User: The target is bacterial thioredoxin: MSHAIPKVTDAEFPGMVLGGGRPSVVDFWATWCAPCRQLDGILEEMARSYEGKISFYKVDVNESAGTASRYAVRSIPTLLFFDGGEVVDQAVGAISREDIEEKLRQLAAGG
The starting binder is a nanobody: EVQLVESGGGLVQTGGSLRLSCTASGSISNFISMGWYRQVPGTQYELVAGILRSGITNYEDSVKGRFTISRDNAKNTLYLQMNSLKPEDTGMYYCAGWREGEEGFSWGQGTQVTVSS

In silico complex, binder last:
Amino acid sequence: MSHAIPKVTDAEFPGMVLGGGRPSVVDFWATWCAPCRQLDGILEEMARSYEGKISFYKVDVNESAGTASRYAVRSIPTLLFFDGGEVVDQAVGAISREDIEEKLRQLAAGG
Amino acid sequence: EVQLVESGGGLVQTGGSLRLSCTASGSISNFISMGWYRQVPGTQYELVAGILRSGITNYEDSVKGRFTISRDNAKNTLYLQMNSLKPEDTGMYYCAGWREGEEGFSWGQGTQVTVSS
Repeated sequence: MSHAIPKVTDAEFPGMVLGGGRPSVVDFWATWCAPCRQLDGILEEMARSYEGKISFYKVDVNESAGTASRYAVRSIPTLLFFDGGEVVDQAVGAISREDIEEKLRQLAAGG
Repeated sequence: EVQLVESGGGLVQTGGSLRLSCTASGSISNFISMGWYRQVPGTQYELVAGILRSGITNYEDSVKGRFTISRDNAKNTLYLQMNSLKPEDTGMYYCAGWREGEEGFSWGQGTQVTVSS
């Protein structure tokens, strides 16, 4: 059973990410980014664990450069953590599973 | 519609410091992101340091630990503290930001930073 994380375009981003009712995590990636593939498995696992509590999305920085620019995303992979329409945390570069898990616990706890 | 005006550039020797300021004609509290950009010769601006409305910052690797971006919403001003300057930091520095609901970024006109040996 696949829990593929949906891709979100520049046009969809405001409605899906900012207008959703839940905290969300956005994975900024590109097809040429080898470290991003390592992150995919971790994020798919976490999306299953937080189903109904945290929404997960992917933004392809080549297809949706506007969103990456608007949020000052400098390098990939970058995870941005959203709550209430605001970015409340980030993880950049060599992102460990433990770091992701801690940030998700904090996001789900009310944060 | 919000105008951004940079100041604080100038000539400084290697190892010196400068503080750049970017003053807005209106409130900066509605900018989701703001940043300092340096123009890459020939094509495009590169983000040197960025700050989100939430306070989260991002830096180009070559400036980490030397540059600090900050914003003062009460004064409608964005700052870049530049320490331990190197000749490679020489360039035209631009302030820019993106306001919620606007299609494009607001840009300043730039301030020159020149670092001599």
Where do they meet?

Expert: The site spans the target's helical S69 to Y71, its A72 to S75 loop and neighbouring strands, including E86 to Q90. Numbering is sequential along each chain, with no antibody scheme. All structures and binding effects here come from computation rather than experiment. Each nanobody mutant is compared with the parent sequence, meaning the best design so far.

User: What do L52V, R53N and E103D do together?

Expert: They are predicted to weaken binding greatly, leaving no reliable pose. In the parent's CDR2, L52 rests against target Y71 and V87, and R53 forms a salt bridge with target E86. In CDR3, E103 only grazes target R70. Shorter reach and lost charge are plausible causes, though the mutations cannot be separated.

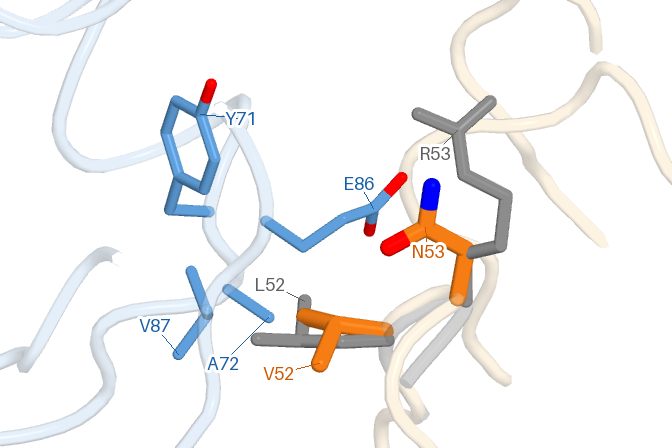
L52V and R53N are overlaid on the parent's pose near target Y71, E86 and V87, with old side chains gray, new ones orange and the target blue. In every panel, a dashed line is a polar contact in that particular model; the description keeps to bonds found in a majority of the models.

User: What about N58P?

Expert: This mutant is predicted to bind far more weakly, and its placement is uncertain. N58 in CDR2 hydrogen-bonds to target Q90 and the backbone of target A72. Proline lacks the amide for such bonds and may also distort the chain.

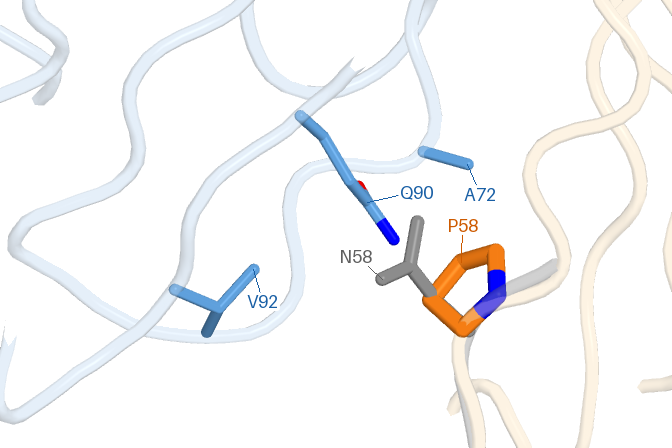
N58P is overlaid on the parent's pose near target A72, Q90 and V92.

User: And F105K?

Expert: It is predicted to destabilize the complex severely, with no dependable docking. F105 in CDR3 lies against target S69 and R70. Lysine probably loses the ring's packing while bringing positive charge near an arginine.

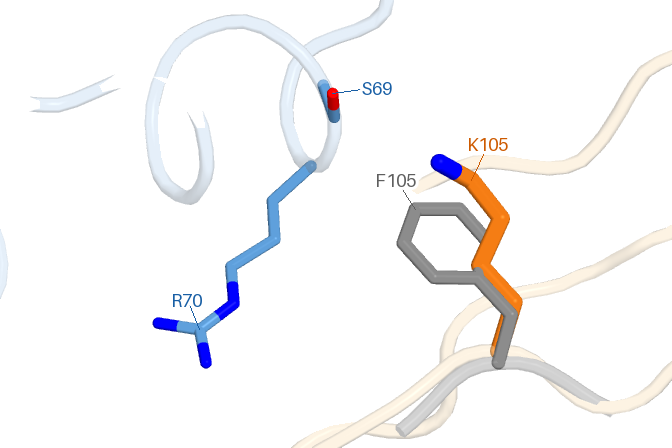
F105K is overlaid on the parent's pose beside target S69 and R70.

User: How does Y59Q fare?

Expert: It performs about the same in silico, so the parent stays. Both tyrosine and glutamine at this CDR2 position only brush target R74.

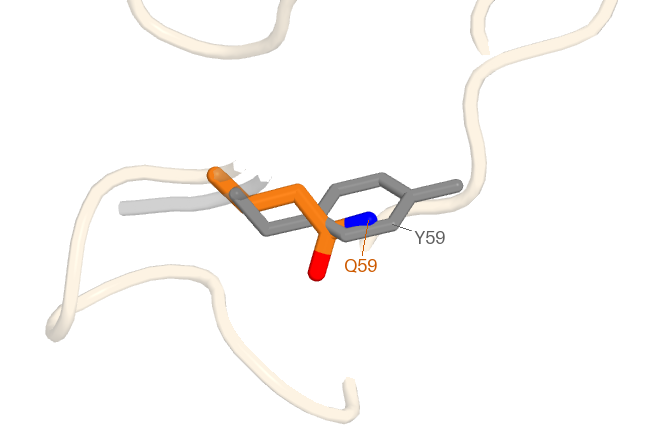
Y59Q is shown with no target residue close enough to draw.

User: What happens with I56V?

Expert: Binding is predicted to weaken sharply, and no trustworthy pose emerges. I56 in CDR2 lies along the target strand from V87 to Q90. Valine is just one carbon smaller, which suggests this contact needs enough bulk.

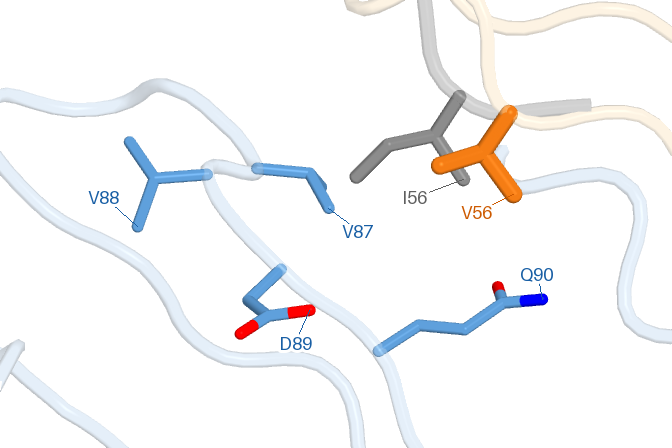
I56V is shown beside target V87 to Q90.

User: And S33R?

Expert: The mutant underperforms badly in silico and cannot be placed reliably. S33 in CDR1 hydrogen-bonds to the backbone of target R70. Arginine may be too large for that close approach, and adds a like charge.

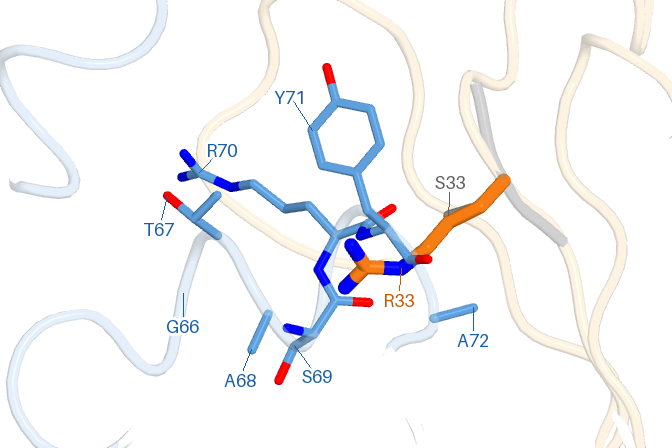
S33R is overlaid on the parent's pose near target G66 to A72.

User: What about I32S, T57R and F105R?

Expert: Together they are predicted to destabilize the complex greatly, leaving its arrangement unclear. I32 in CDR1 contacts target Y71, and T57 in CDR2 makes a backbone hydrogen bond to target Q90. Serine offers less nonpolar surface, and arginine at 105 may repel target R70, but neither can be singled out.

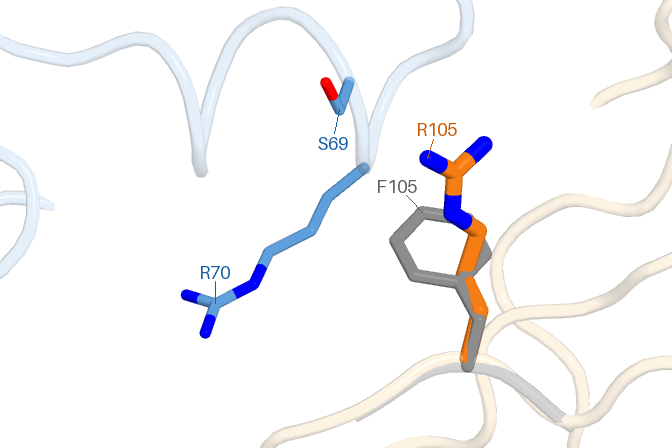
F105R is overlaid on the parent's pose beside target S69 and R70.

User: How do I32H, I56F and N58H fare?

Expert: This mutant is predicted to bind much more weakly, without a convincing pose. Rings replace the side chains facing target Y71, the V87 to Q90 strand and A72. Any of them could disturb the fit.

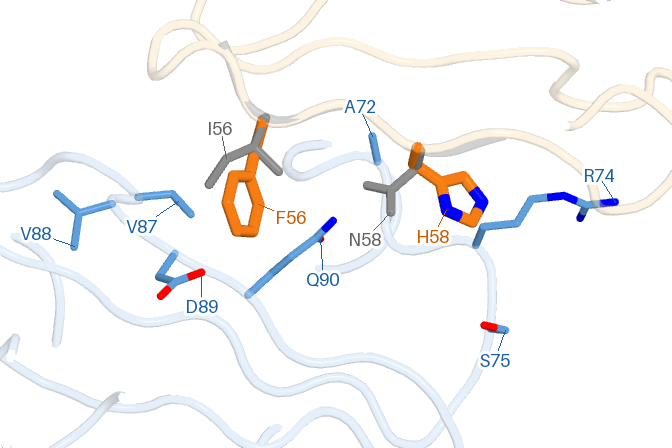
N58H and I56F are overlaid on the parent's pose near target A72, R74 and V87 to Q90.

User: And I56K?

Expert: It is predicted to weaken binding heavily, and the docking is unresolved. Although target D89 is nearby, a flexible, charged lysine seems a poor substitute for isoleucine's nonpolar contact with the strand.

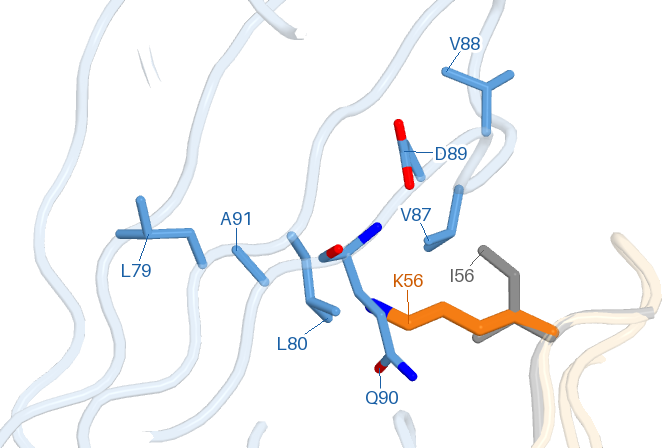
I56K is overlaid on the parent's pose near target L80 and V87 to A91.

User: What do R53K, I56M and E103K do?

Expert: They underperform by a wide margin in silico, with no settled pose. Lysine at 53 keeps the charge facing target E86 but changes its geometry, methionine is more flexible than isoleucine, and 103 turns positive near target R70. Their separate effects are unknown.

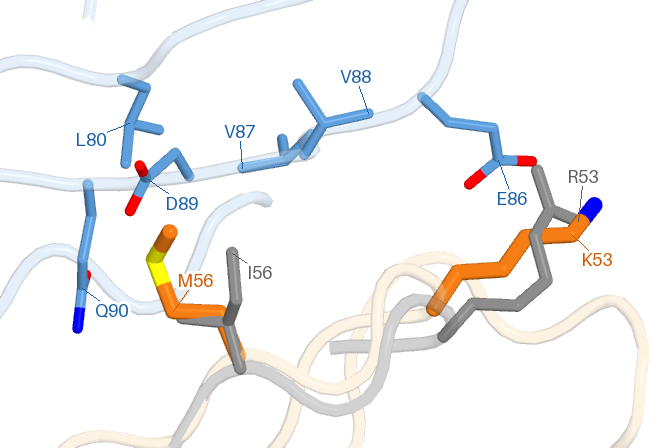
I56M and R53K are overlaid on the parent's pose near target L80 and E86 to Q90.

User: What about S54G, I56F and Y59Q?

Expert: This mutant is predicted to bind far more tightly and becomes the parent sequence. F56 covers the same target strand as isoleucine, perhaps more fully. G54 in CDR2 gives up serine's hydrogen bond to the backbone of target V87, while Q59 skims target R74 and S75.

The nanobody's unchanged N58 also switches partners. It loses its bonds to target A72 and Q90, lies against target V73 and R74, and hydrogen-bonds to the R74 backbone. Glycine may allow the loop to resettle around the ring, but no mutation earns the credit alone.

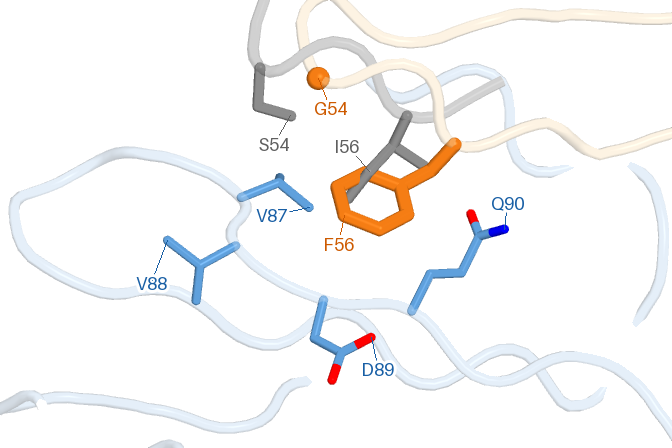
I56F and S54G are shown beside target V87 to Q90.

User: From that parent, what do G50L, F56N and T57V do?

Expert: They are predicted to destabilize the complex markedly, and no pose is credible. Leucine may crowd the spot where G50 in CDR2 just reaches target A72, and asparagine removes the ring from the target strand. T57 bonds to target Q90 through its backbone, so valine's role is unclear.

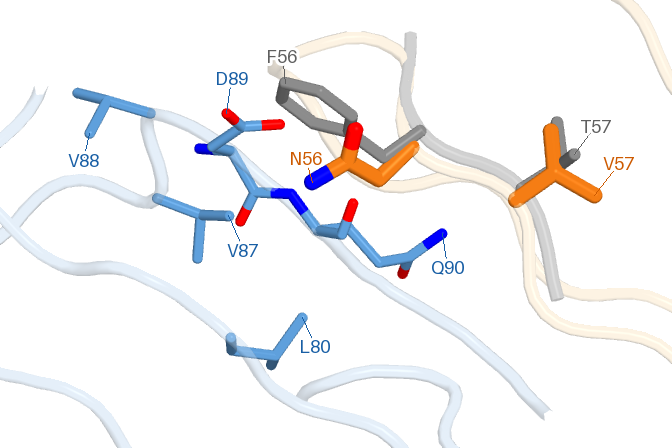
F56N and T57V are overlaid on the parent's pose near target L80 and V87 to Q90.

User: And L52T, F56V and N58I?

Expert: Much weaker binding is predicted, with the placement in doubt. The parent's N58 hydrogen-bonds to target T78 and the backbone of target R74 and S75, which isoleucine's side chain cannot do. Smaller residues at 52 and 56 may also reduce packing.

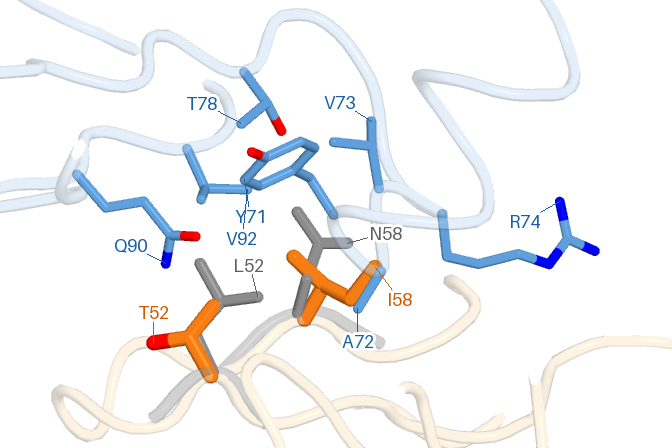
N58I and L52T are overlaid on the parent's pose near target Y71 to R74, T78 and Q90.

User: What does Q59Y do?

Expert: It is predicted to strengthen binding, so this mutant becomes the parent sequence. Both residues make only glancing contact with target R74 and S75. The contacts do not explain the gain, and the reverse swap makes little difference in the starting design.

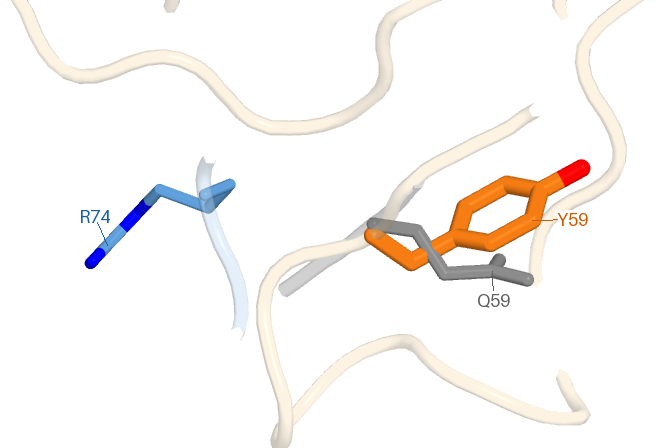
Q59Y is shown near target R74.

User: How do L52I, R53Y and F105V fare?

Expert: They underperform heavily in silico, giving no reliable arrangement. The parent's L52 contacts target Y71, L80 and V87, where isoleucine's different branching may fit poorly. Tyrosine cannot keep the salt bridge to target E86, and valine offers target S69 and R70 less surface. Any could contribute.

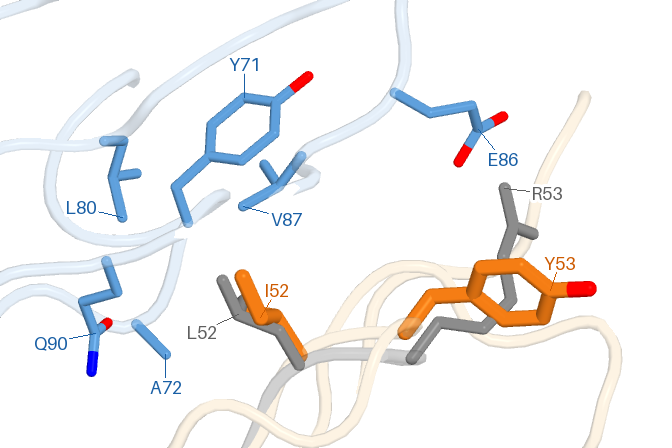
L52I and R53Y are overlaid on the parent's pose near target Y71, L80, E86 and V87.

User: What about I32R, G50N and F56I?

Expert: The mutant is predicted to bind far more weakly and cannot be docked with confidence. It puts a charge by target Y71 and adds bulk by target A72. Isoleucine at 56 has a defined pose in the starting design, so the other mutations, or the G54 context, may be responsible.

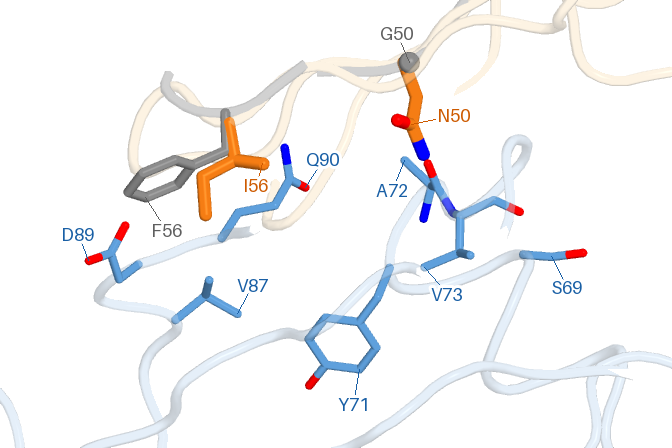
F56I and G50N are overlaid on the parent's pose near target Y71, A72, V87 and Q90.

User: And S33G, L52R and F56R?

Expert: These are predicted to weaken binding drastically, leaving the pose undetermined. Glycine removes the hydroxyl near the backbone of target R70. Two arginines replace nonpolar side chains around target V87, where burying charge is probably costly.

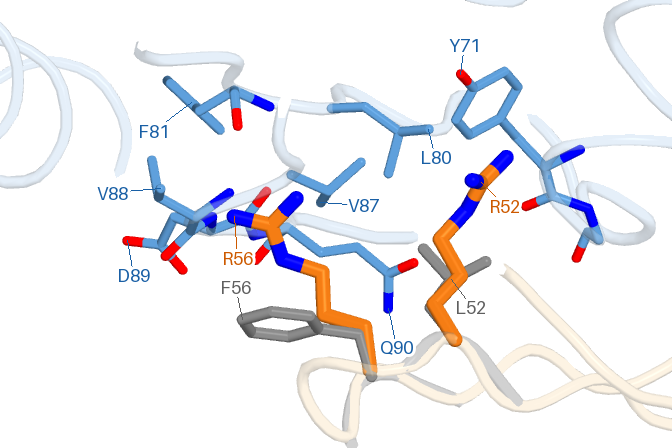
L52R and F56R are overlaid on the parent's pose near target Y71, L80 and V87 to Q90.

User: What happens with S33D, L52V and Y59W?

Expert: The complex is predicted to be greatly destabilized, with no clear pose. Aspartate may pair poorly with the backbone of target R70, valine has less reach toward target Y71, L80 and V87, and tryptophan enlarges a peripheral residue. The cause is not isolated.

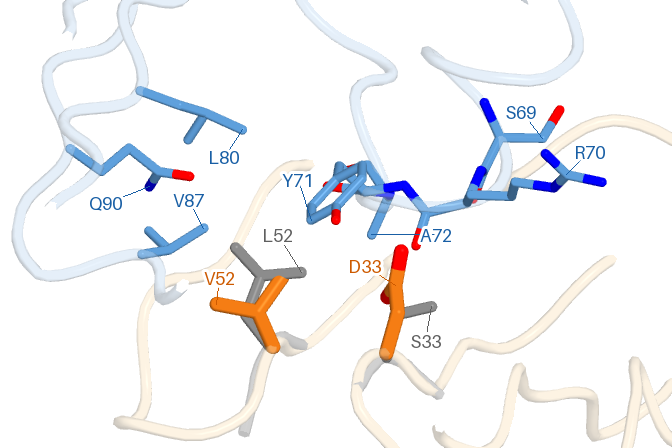
L52V and S33D are overlaid on the parent's pose near target R70, Y71, L80 and V87.

User: Which design is best overall, and what does this target want?

Expert: The best carries S54G and I56F, with Y59 restored: EVQLVESGGGLVQTGGSLRLSCTASGSISNFISMGWYRQVPGTQYELVAGILRGGFTNYEDSVKGRFTISRDNAKNTLYLQMNSLKPEDTGMYYCAGWREGEEGFSWGQGTQVTVSS

It is predicted to bind far more tightly than the start, although its modelled interface is only moderately confident.

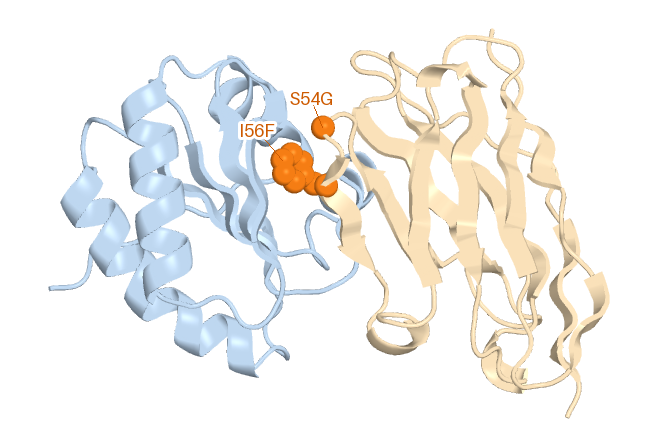
The final complex shows the target in pale blue, the binder in pale orange and the changed side chains as orange spheres.

The predictions favor a bulky nonpolar residue at nanobody position 56 along target V87 to Q90, best as phenylalanine paired with G54. They also favor N58 for hydrogen bonds to the target loop, a small polar S33 by the backbone of target R70, and an aromatic F105 against target S69 and R70. Y59 is modestly preferred over glutamine in this setting.

Nanobody I32 and L52 supply nonpolar contact with target Y71, and R53 pairs with target E86, though these are changed only in combinations. In the final model, the nanobody's W98 also contacts target R70 and Y71, while framework E46 and E60 form salt bridges with target R74, all untested by mutation.

The predictions argue against valine or lysine at 56, proline at 58, and positive side chains at 33 or 105.